Side-chain replacements in a nanobody against a phosphopantetheine-binding protein

The surface that the binder covered was largely helical, a stretch of nonpolar side chains bordered by an arginine and by acidic residues. It belonged to a phosphopantetheine-binding protein from Actinomycetes, possibly one domain of a longer chain, and the binder was a 125-residue nanobody. All structures and outcomes here were computed predictions, with nothing measured at the bench.

Target sequence: MLKITEVRAAVVAEIEALLLEEDEDTAQVRGTARLHDIGLNSLMLARLIVQLEGVVGGDPFVAGLAEIADVRTVDDLVAAYERVAGALGVPVGSPS

Starting nanobody: QVQLQESGGGTVQPGGSLKLSCSAAPELASSILSMGWFRQAPGQEREFVAGILVRYGYPYYADSVKGRFTISRDNAMNAVYLQMNSVKAEDTAVYYCAALVVDRRGGKTGAEDYWGQGTQVTVSS

Residues are numbered sequentially along each chain, without an antibody numbering scheme. Every replacement was made in the binder, and each mutant was compared with the parent, meaning the best design up to that point.

1. Y56→Q changed a CDR2 tyrosine that lay against target F61 and I68 and hydrogen-bonded to target D59. The replacement was predicted to impair binding severely, and the mutant could not be placed reliably on the target. Glutamine can still form hydrogen bonds, so the likelier loss was the broad ring covering those nonpolar residues.

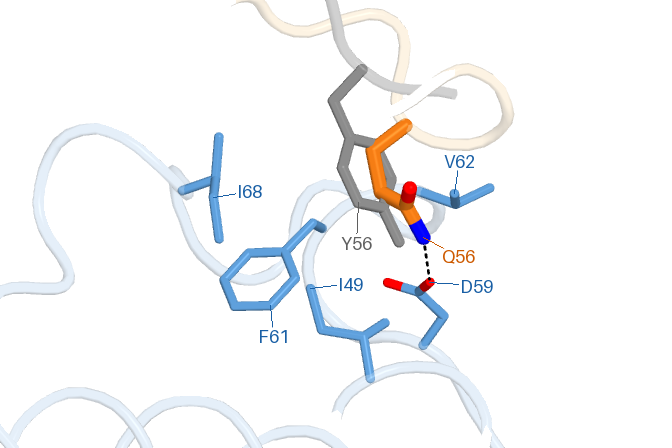
Y56→Q near target D59, F61 and I68, with the old side chain in gray, the new one in orange and the target's residues in blue. Here and below, any dashes link polar atoms that lie close in one sampled model; the text goes by what most predictions agree on, which may be fewer bonds.

2. L33→F/L100→S altered a CDR1 leucine resting on target V50 and a CDR3 leucine resting on target A46 and R47. The pair left the nanobody a weaker binder in the prediction, with no well-defined pose. Phenylalanine may have crowded the helix, or serine may have left it uncovered, but the two effects could not be separated.

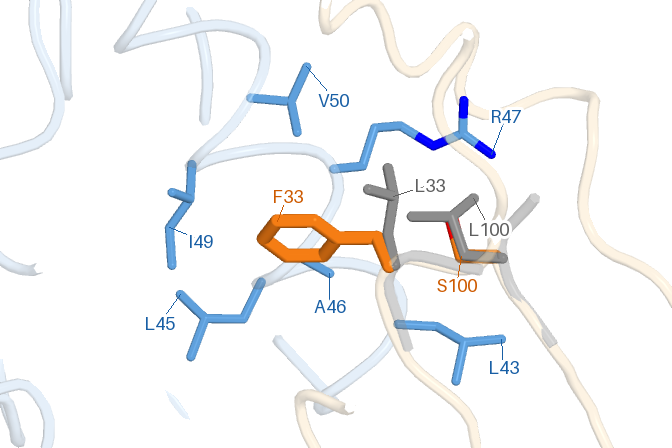
L33→F/L100→S laid onto the parent's pose, near target A46, R47 and V50.

3. Y58→F removed the hydroxyl from a CDR2 ring that sat on target I68 and A69. Predicted affinity improved, and this mutant became the parent. The ring kept both partners, while binder R55 gained a contact with target V62. Phenylalanine probably suited this nonpolar patch because it offered the same flat face without a polar group to satisfy.

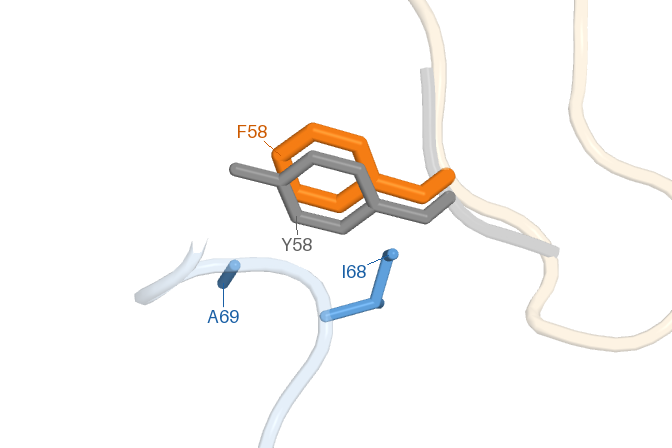
Y58→F beside target I68 and A69.

4. M35→E/L53→Y/G110→Y combined three positions: M35 in CDR1 only grazed target L43, L53 in CDR2 nestled among target S42, L45, A46 and I68, and G110 in CDR3 had no lasting contact. The computed effect was strongly unfavorable, and no dependable pose emerged. Tyrosine may have been too large at 53, though a new charge at 35 or the loss of a flexible glycine could also have disturbed the nanobody.

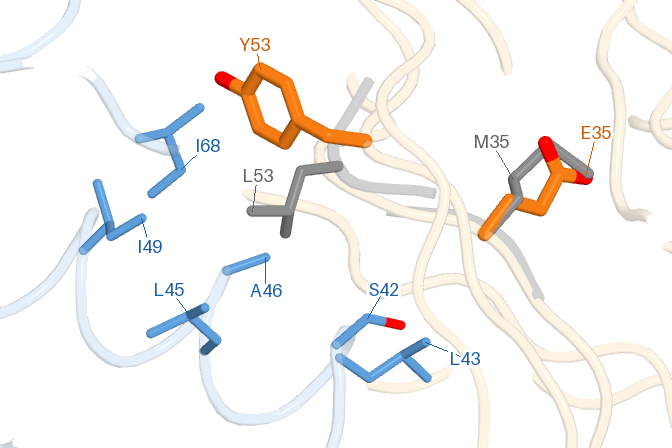
L53→Y and M35→E laid onto the parent's pose, near target S42, L43, L45, A46 and I68.

5. S34→E replaced a small CDR1 residue lying against target L43. With glutamate in place, the nanobody was expected to bind far worse, and its position on the target became uncertain. A longer, charged side chain pressed against a leucine would probably be short of both room and water.

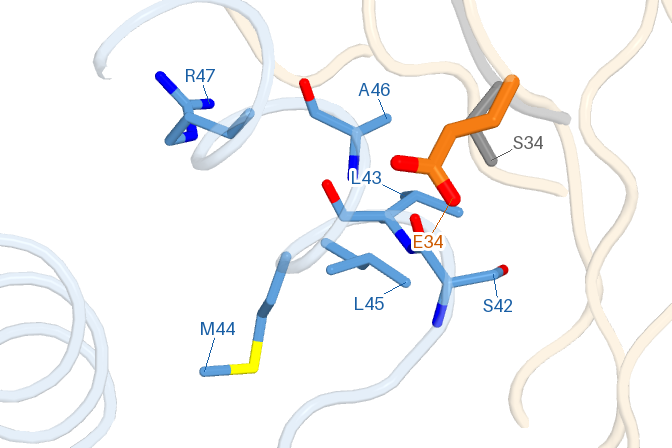
S34→E laid onto the parent's pose, near target S42, L43 and A46.

6. L53→F/F58→M/D113→F changed the leucine among target S42, L45, A46 and I68, the ring on target I68 and A69, and a CDR3 aspartate that formed a salt bridge with target R47. Together they were predicted to impair binding greatly, leaving no trustworthy arrangement of the complex. Added bulk at 53 or 113 and the missing ring at 58 were all possible causes.

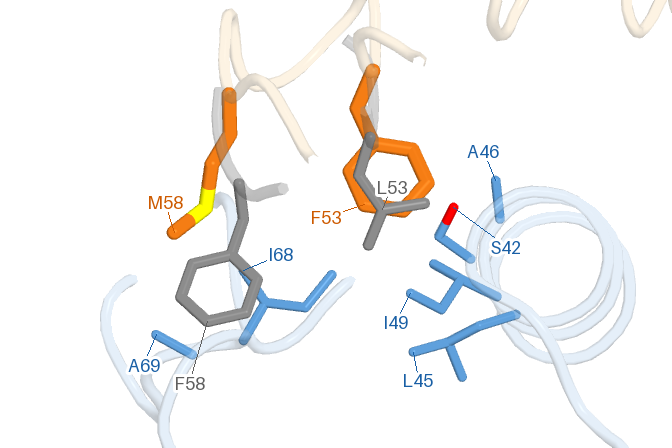
L53→F and F58→M near target L45, A46, I68 and A69.

7. A29→G/S34→A/A111→M involved a CDR1 alanine with no regular target contact, the serine against target L43, and a CDR3 alanine whose backbone hydrogen-bonded to target R47. The set made the nanobody a stronger predicted binder and was carried forward. G29 still made no lasting contact, A34 stayed on L43, and M111 lay across target R47, V50 and Q51 in place of the backbone bond. Binder Y60 lost its contact with target S42. Methionine's reach and alanine's better match to a leucine could both have helped, but neither was tested alone.

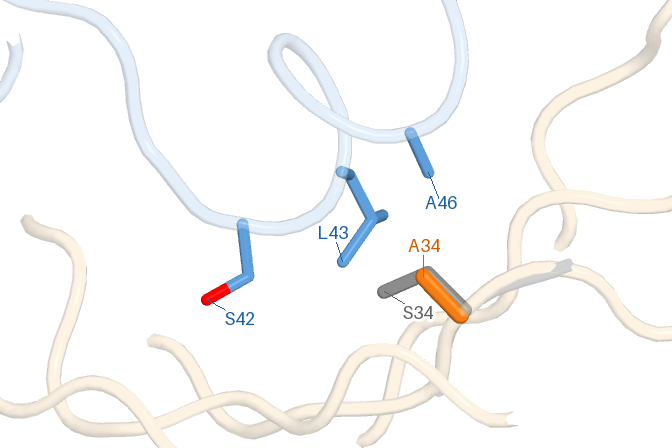
S34→A beside target S42, L43 and A46.

8. D113→W exchanged the aspartate paired with target R47 for the largest aromatic side chain. Predicted affinity fell sharply, and the nanobody had no convincing placement. Tryptophan can stack on arginine, but here its bulk probably fitted poorly where a small polar group had been.

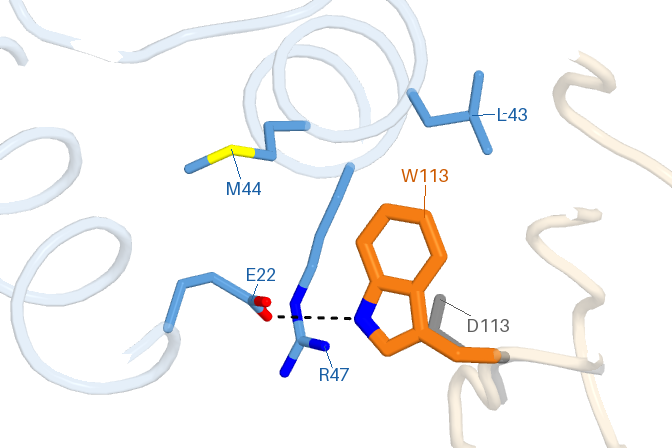
D113→W near target L43 and R47.

9. L33→K/F58→I/D113→P altered the leucine on target V50, the ring on target I68 and A69, and the salt bridge to target R47. The modelled effect on binding was very unfavorable. K33 merely brushed target A46 and V50, I58 held I68 but not A69, and P113 made no sustained contact. Binder Y60 regained target S42, while binder L100 lost a contact it had with target L43 in the parent. All three replaced positions engaged the target less well, so the cost may have been shared.

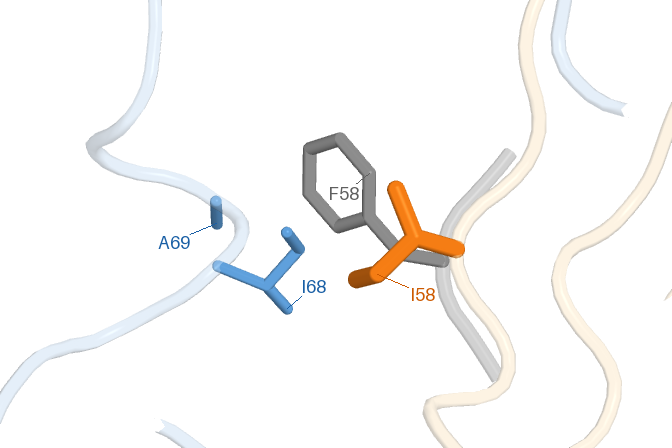
F58→I beside target I68 and A69.

10. A34→H/M111→Y put rings in place of the alanine against target L43 and the methionine across target R47, V50 and Q51. This mutant was expected to bind much worse and gave no reliable pose. Histidine may have overfilled the space beside L43, and a rigid tyrosine may have followed the helix less well than methionine, though their shares were unknown.

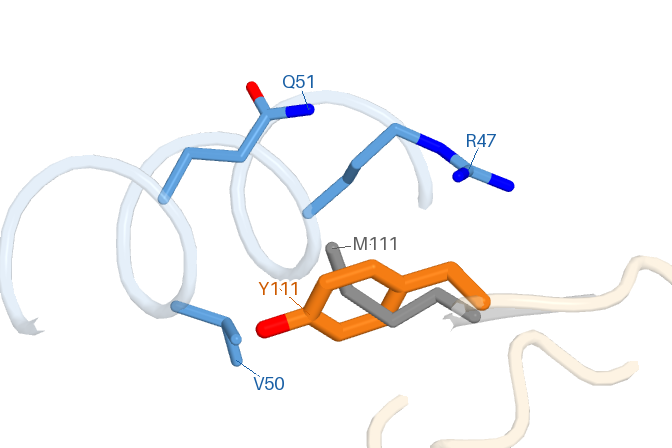
M111→Y laid onto the parent's pose, near target R47, V50 and Q51.

11. Y56→F took the hydroxyl from the tyrosine that, in this parent, touched target I49, F61 and I68 and hydrogen-bonded to target D59. It did not appreciably move predicted binding, and the parent was retained. F56 stayed on F61 and I68 but gave up I49 and the hydrogen bond, and binder L33 slipped off target V50. Set beside the glutamine mutant, this suggested that the ring mattered more than the hydroxyl.

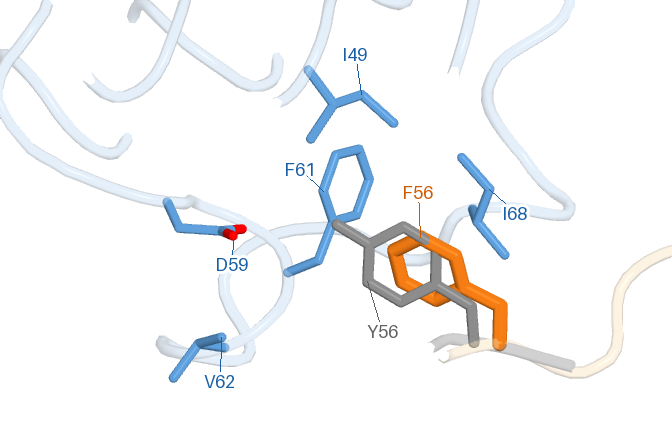
Y56→F near target I49, D59, F61 and I68.

12. F58→L substituted an aliphatic side chain for the ring on target I68 and A69. It left the nanobody a much weaker binder in the calculation. L58 still touched both residues, while binder L53 lost target I68 and binder Y60 regained target S42. These modest shifts did not explain so large a drop, although a flat aromatic face may have covered the patch more fully.

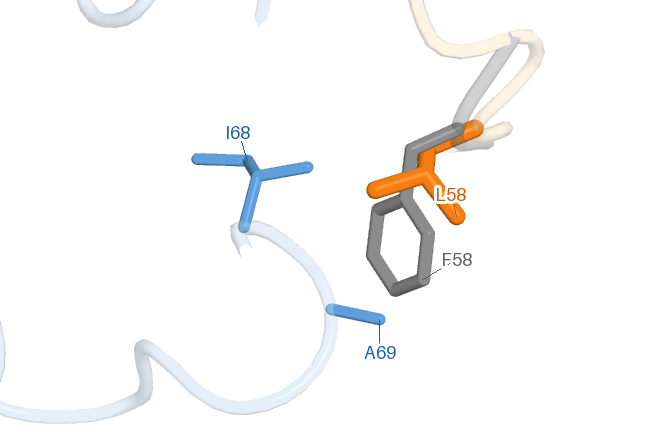
F58→L beside target I68 and A69.

13. D113→S removed the charge that paired with target R47. Computed affinity was essentially unchanged, so the aspartate stayed. Serine hydrogen-bonded to R47, binder Y60 picked up target S42, and binder L100 let go of target L43. A small polar partner apparently sufficed for this arginine, which pointed to bulk rather than lost charge as the trouble with tryptophan.

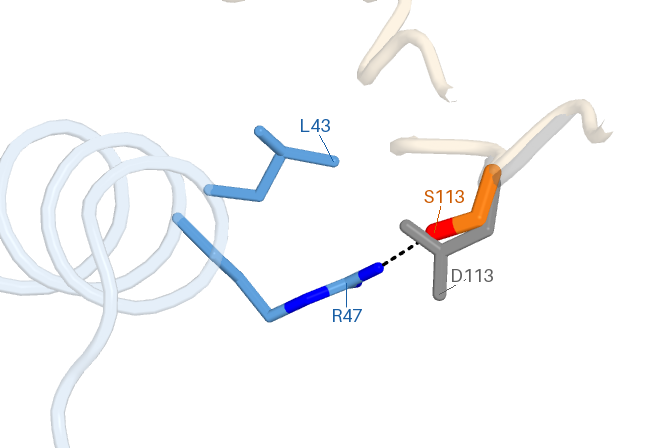
D113→S near target L43 and R47.

14. L33→P put proline in CDR1 where leucine rested on target V50. The predicted effect was about neutral, and it was not carried forward. Proline kept that contact, binder V102 also reached V50, and binder R104 formed a salt bridge with target E53. Binder Y60 again touched target S42, and binder L100 lost target L43. A compact nonpolar residue seemed adequate here, and the additional contacts brought no evident net gain.

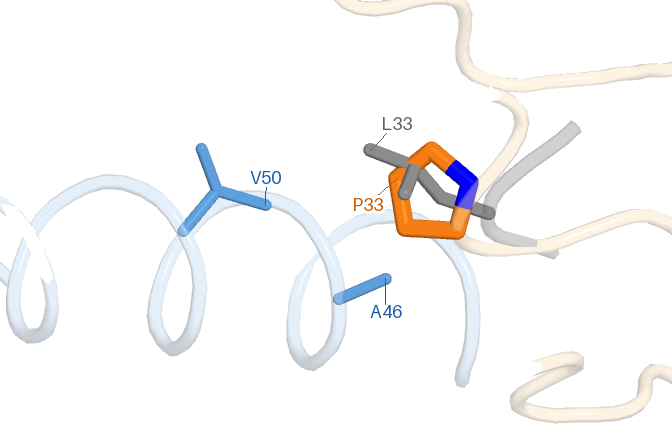
L33→P near target A46 and V50.

15. Y56→N shortened the residue that touched target I49, F61 and I68 and bonded to target D59. With asparagine there, the nanobody was expected to bind far worse, and no clear pose was found. As with glutamine, an amide probably could not stand in for a ring on this nonpolar surface.

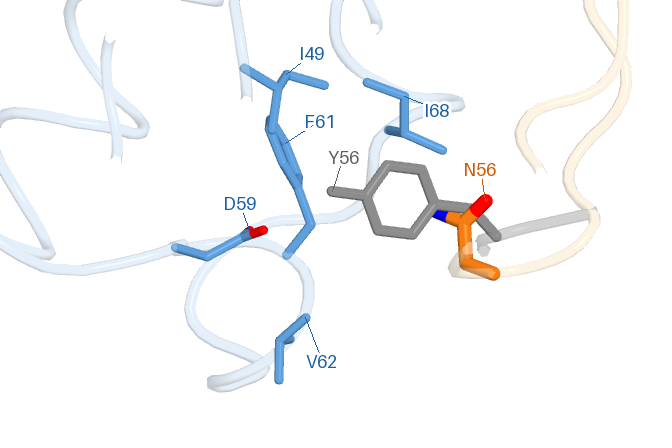
Y56→N near target I49, D59, F61 and I68.

16. Y56→H/M111→Y changed that same tyrosine along with the methionine across target R47, V50 and Q51. The combination was predicted to impair binding badly. Both new residues nevertheless kept their predecessors' partners, including the hydrogen bond from position 56 to target D59. Binder D113 lost its salt bridge with R47, and binder Y60 gained target S42. Since serine had been tolerated at 113, the lost bridge was an incomplete explanation. Histidine's smaller, more polar ring or tyrosine's bulk may have fitted less well.

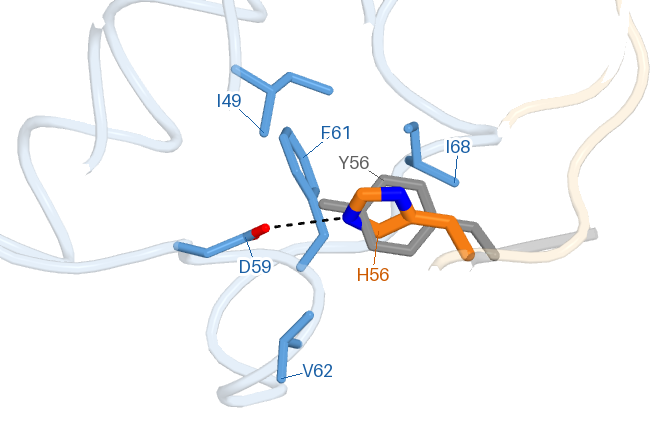
Y56→H near target I49, D59, F61 and I68.

17. L100→D put an acid in place of the CDR3 leucine lying on target L43, A46 and R47. It left a far weaker predicted binder that could not be positioned with any certainty. Despite the nearby positive charge, this site probably needed nonpolar cover for L43, A46 and the hydrocarbon stem of R47.

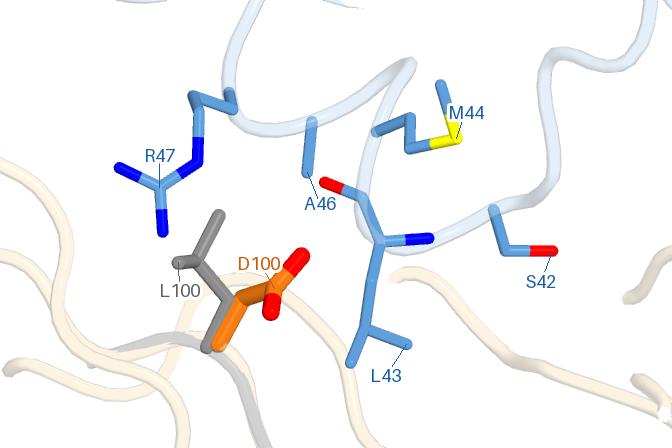
L100→D laid onto the parent's pose, near target L43, A46 and R47.

18. L53→I/D113→E made conservative changes to the leucine now on target L45, A46 and I68 and to the aspartate paired with target R47. Predicted affinity rose, and the mutant became the parent. I53 kept L45 and A46 but not I68, and E113 preserved the salt bridge. Binder Y60 regained target S42, and binder L100 lost target L43. The contacts did not account for the gain, which could have come from isoleucine's shape, glutamate's longer reach or both.

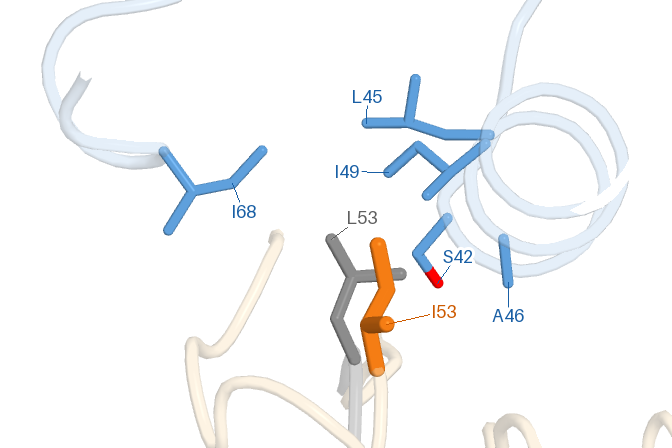
L53→I near target L45, A46 and I68.

19. A34→V/I53→V/R55→H altered the alanine on target L43, the isoleucine on target L45 and A46, and a CDR2 arginine that bridged target E53 and D59 and touched target V62. The computed effect was heavily unfavorable, with no credible pose. Histidine is shorter and mostly uncharged, so it probably could not serve both acids, but crowding at 34 or a gap at 53 may also have contributed.

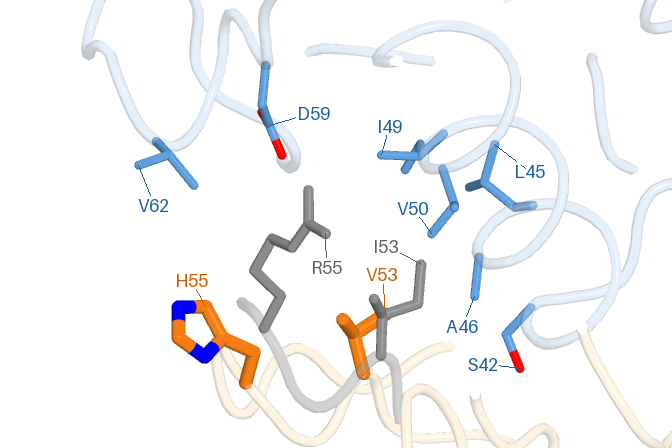
R55→H and I53→V laid onto the parent's pose, near target L45, A46, D59 and V62.

The best design overall was mutant 18, which carried A29→G/S34→A/L53→I/Y58→F/A111→M/D113→E. It had a well-defined modelled interface and was predicted to bind far better than the starting nanobody.

Final nanobody: QVQLQESGGGTVQPGGSLKLSCSAAPELGSSILAMGWFRQAPGQEREFVAGIIVRYGFPYYADSVKGRFTISRDNAMNAVYLQMNSVKAEDTAVYYCAALVVDRRGGKTGMEEYWGQGTQVTVSS

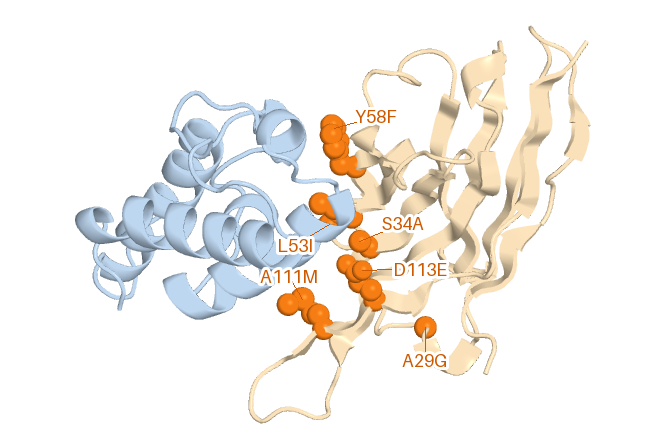
The whole final complex, with the target in pale blue, the binder in pale orange and the side chains that differ from the start as orange spheres.

For this target, the predictions favored close nonpolar packing with polar partners at the edges. The clearest preference was for aromatic rings in CDR2: tyrosine or phenylalanine at binder 56, over target F61 and I68, and phenylalanine at 58, over target I68 and A69. Along the target's helical face, the favored binder residues were alanine at 34 against L43, isoleucine at 53 against L45 and A46, leucine at 100 against A46 and R47, and methionine at 111 across R47, V50 and Q51. The gains involving 34, 53 and 111 came only in combinations.

Among the polar positions, the best design kept binder R55 facing target E53 and D59, although that arginine was never replaced alone. Binder 113 accepted aspartate, glutamate or serine opposite target R47. Binder F38, F48 and Y60 covered the region of target N41, S42 and L45 and went untested. The predictions argued against acids at binder 34 or 100, amides at 56, leucine at 58 and tryptophan at 113, and less directly against aromatic bulk at 53 or 111.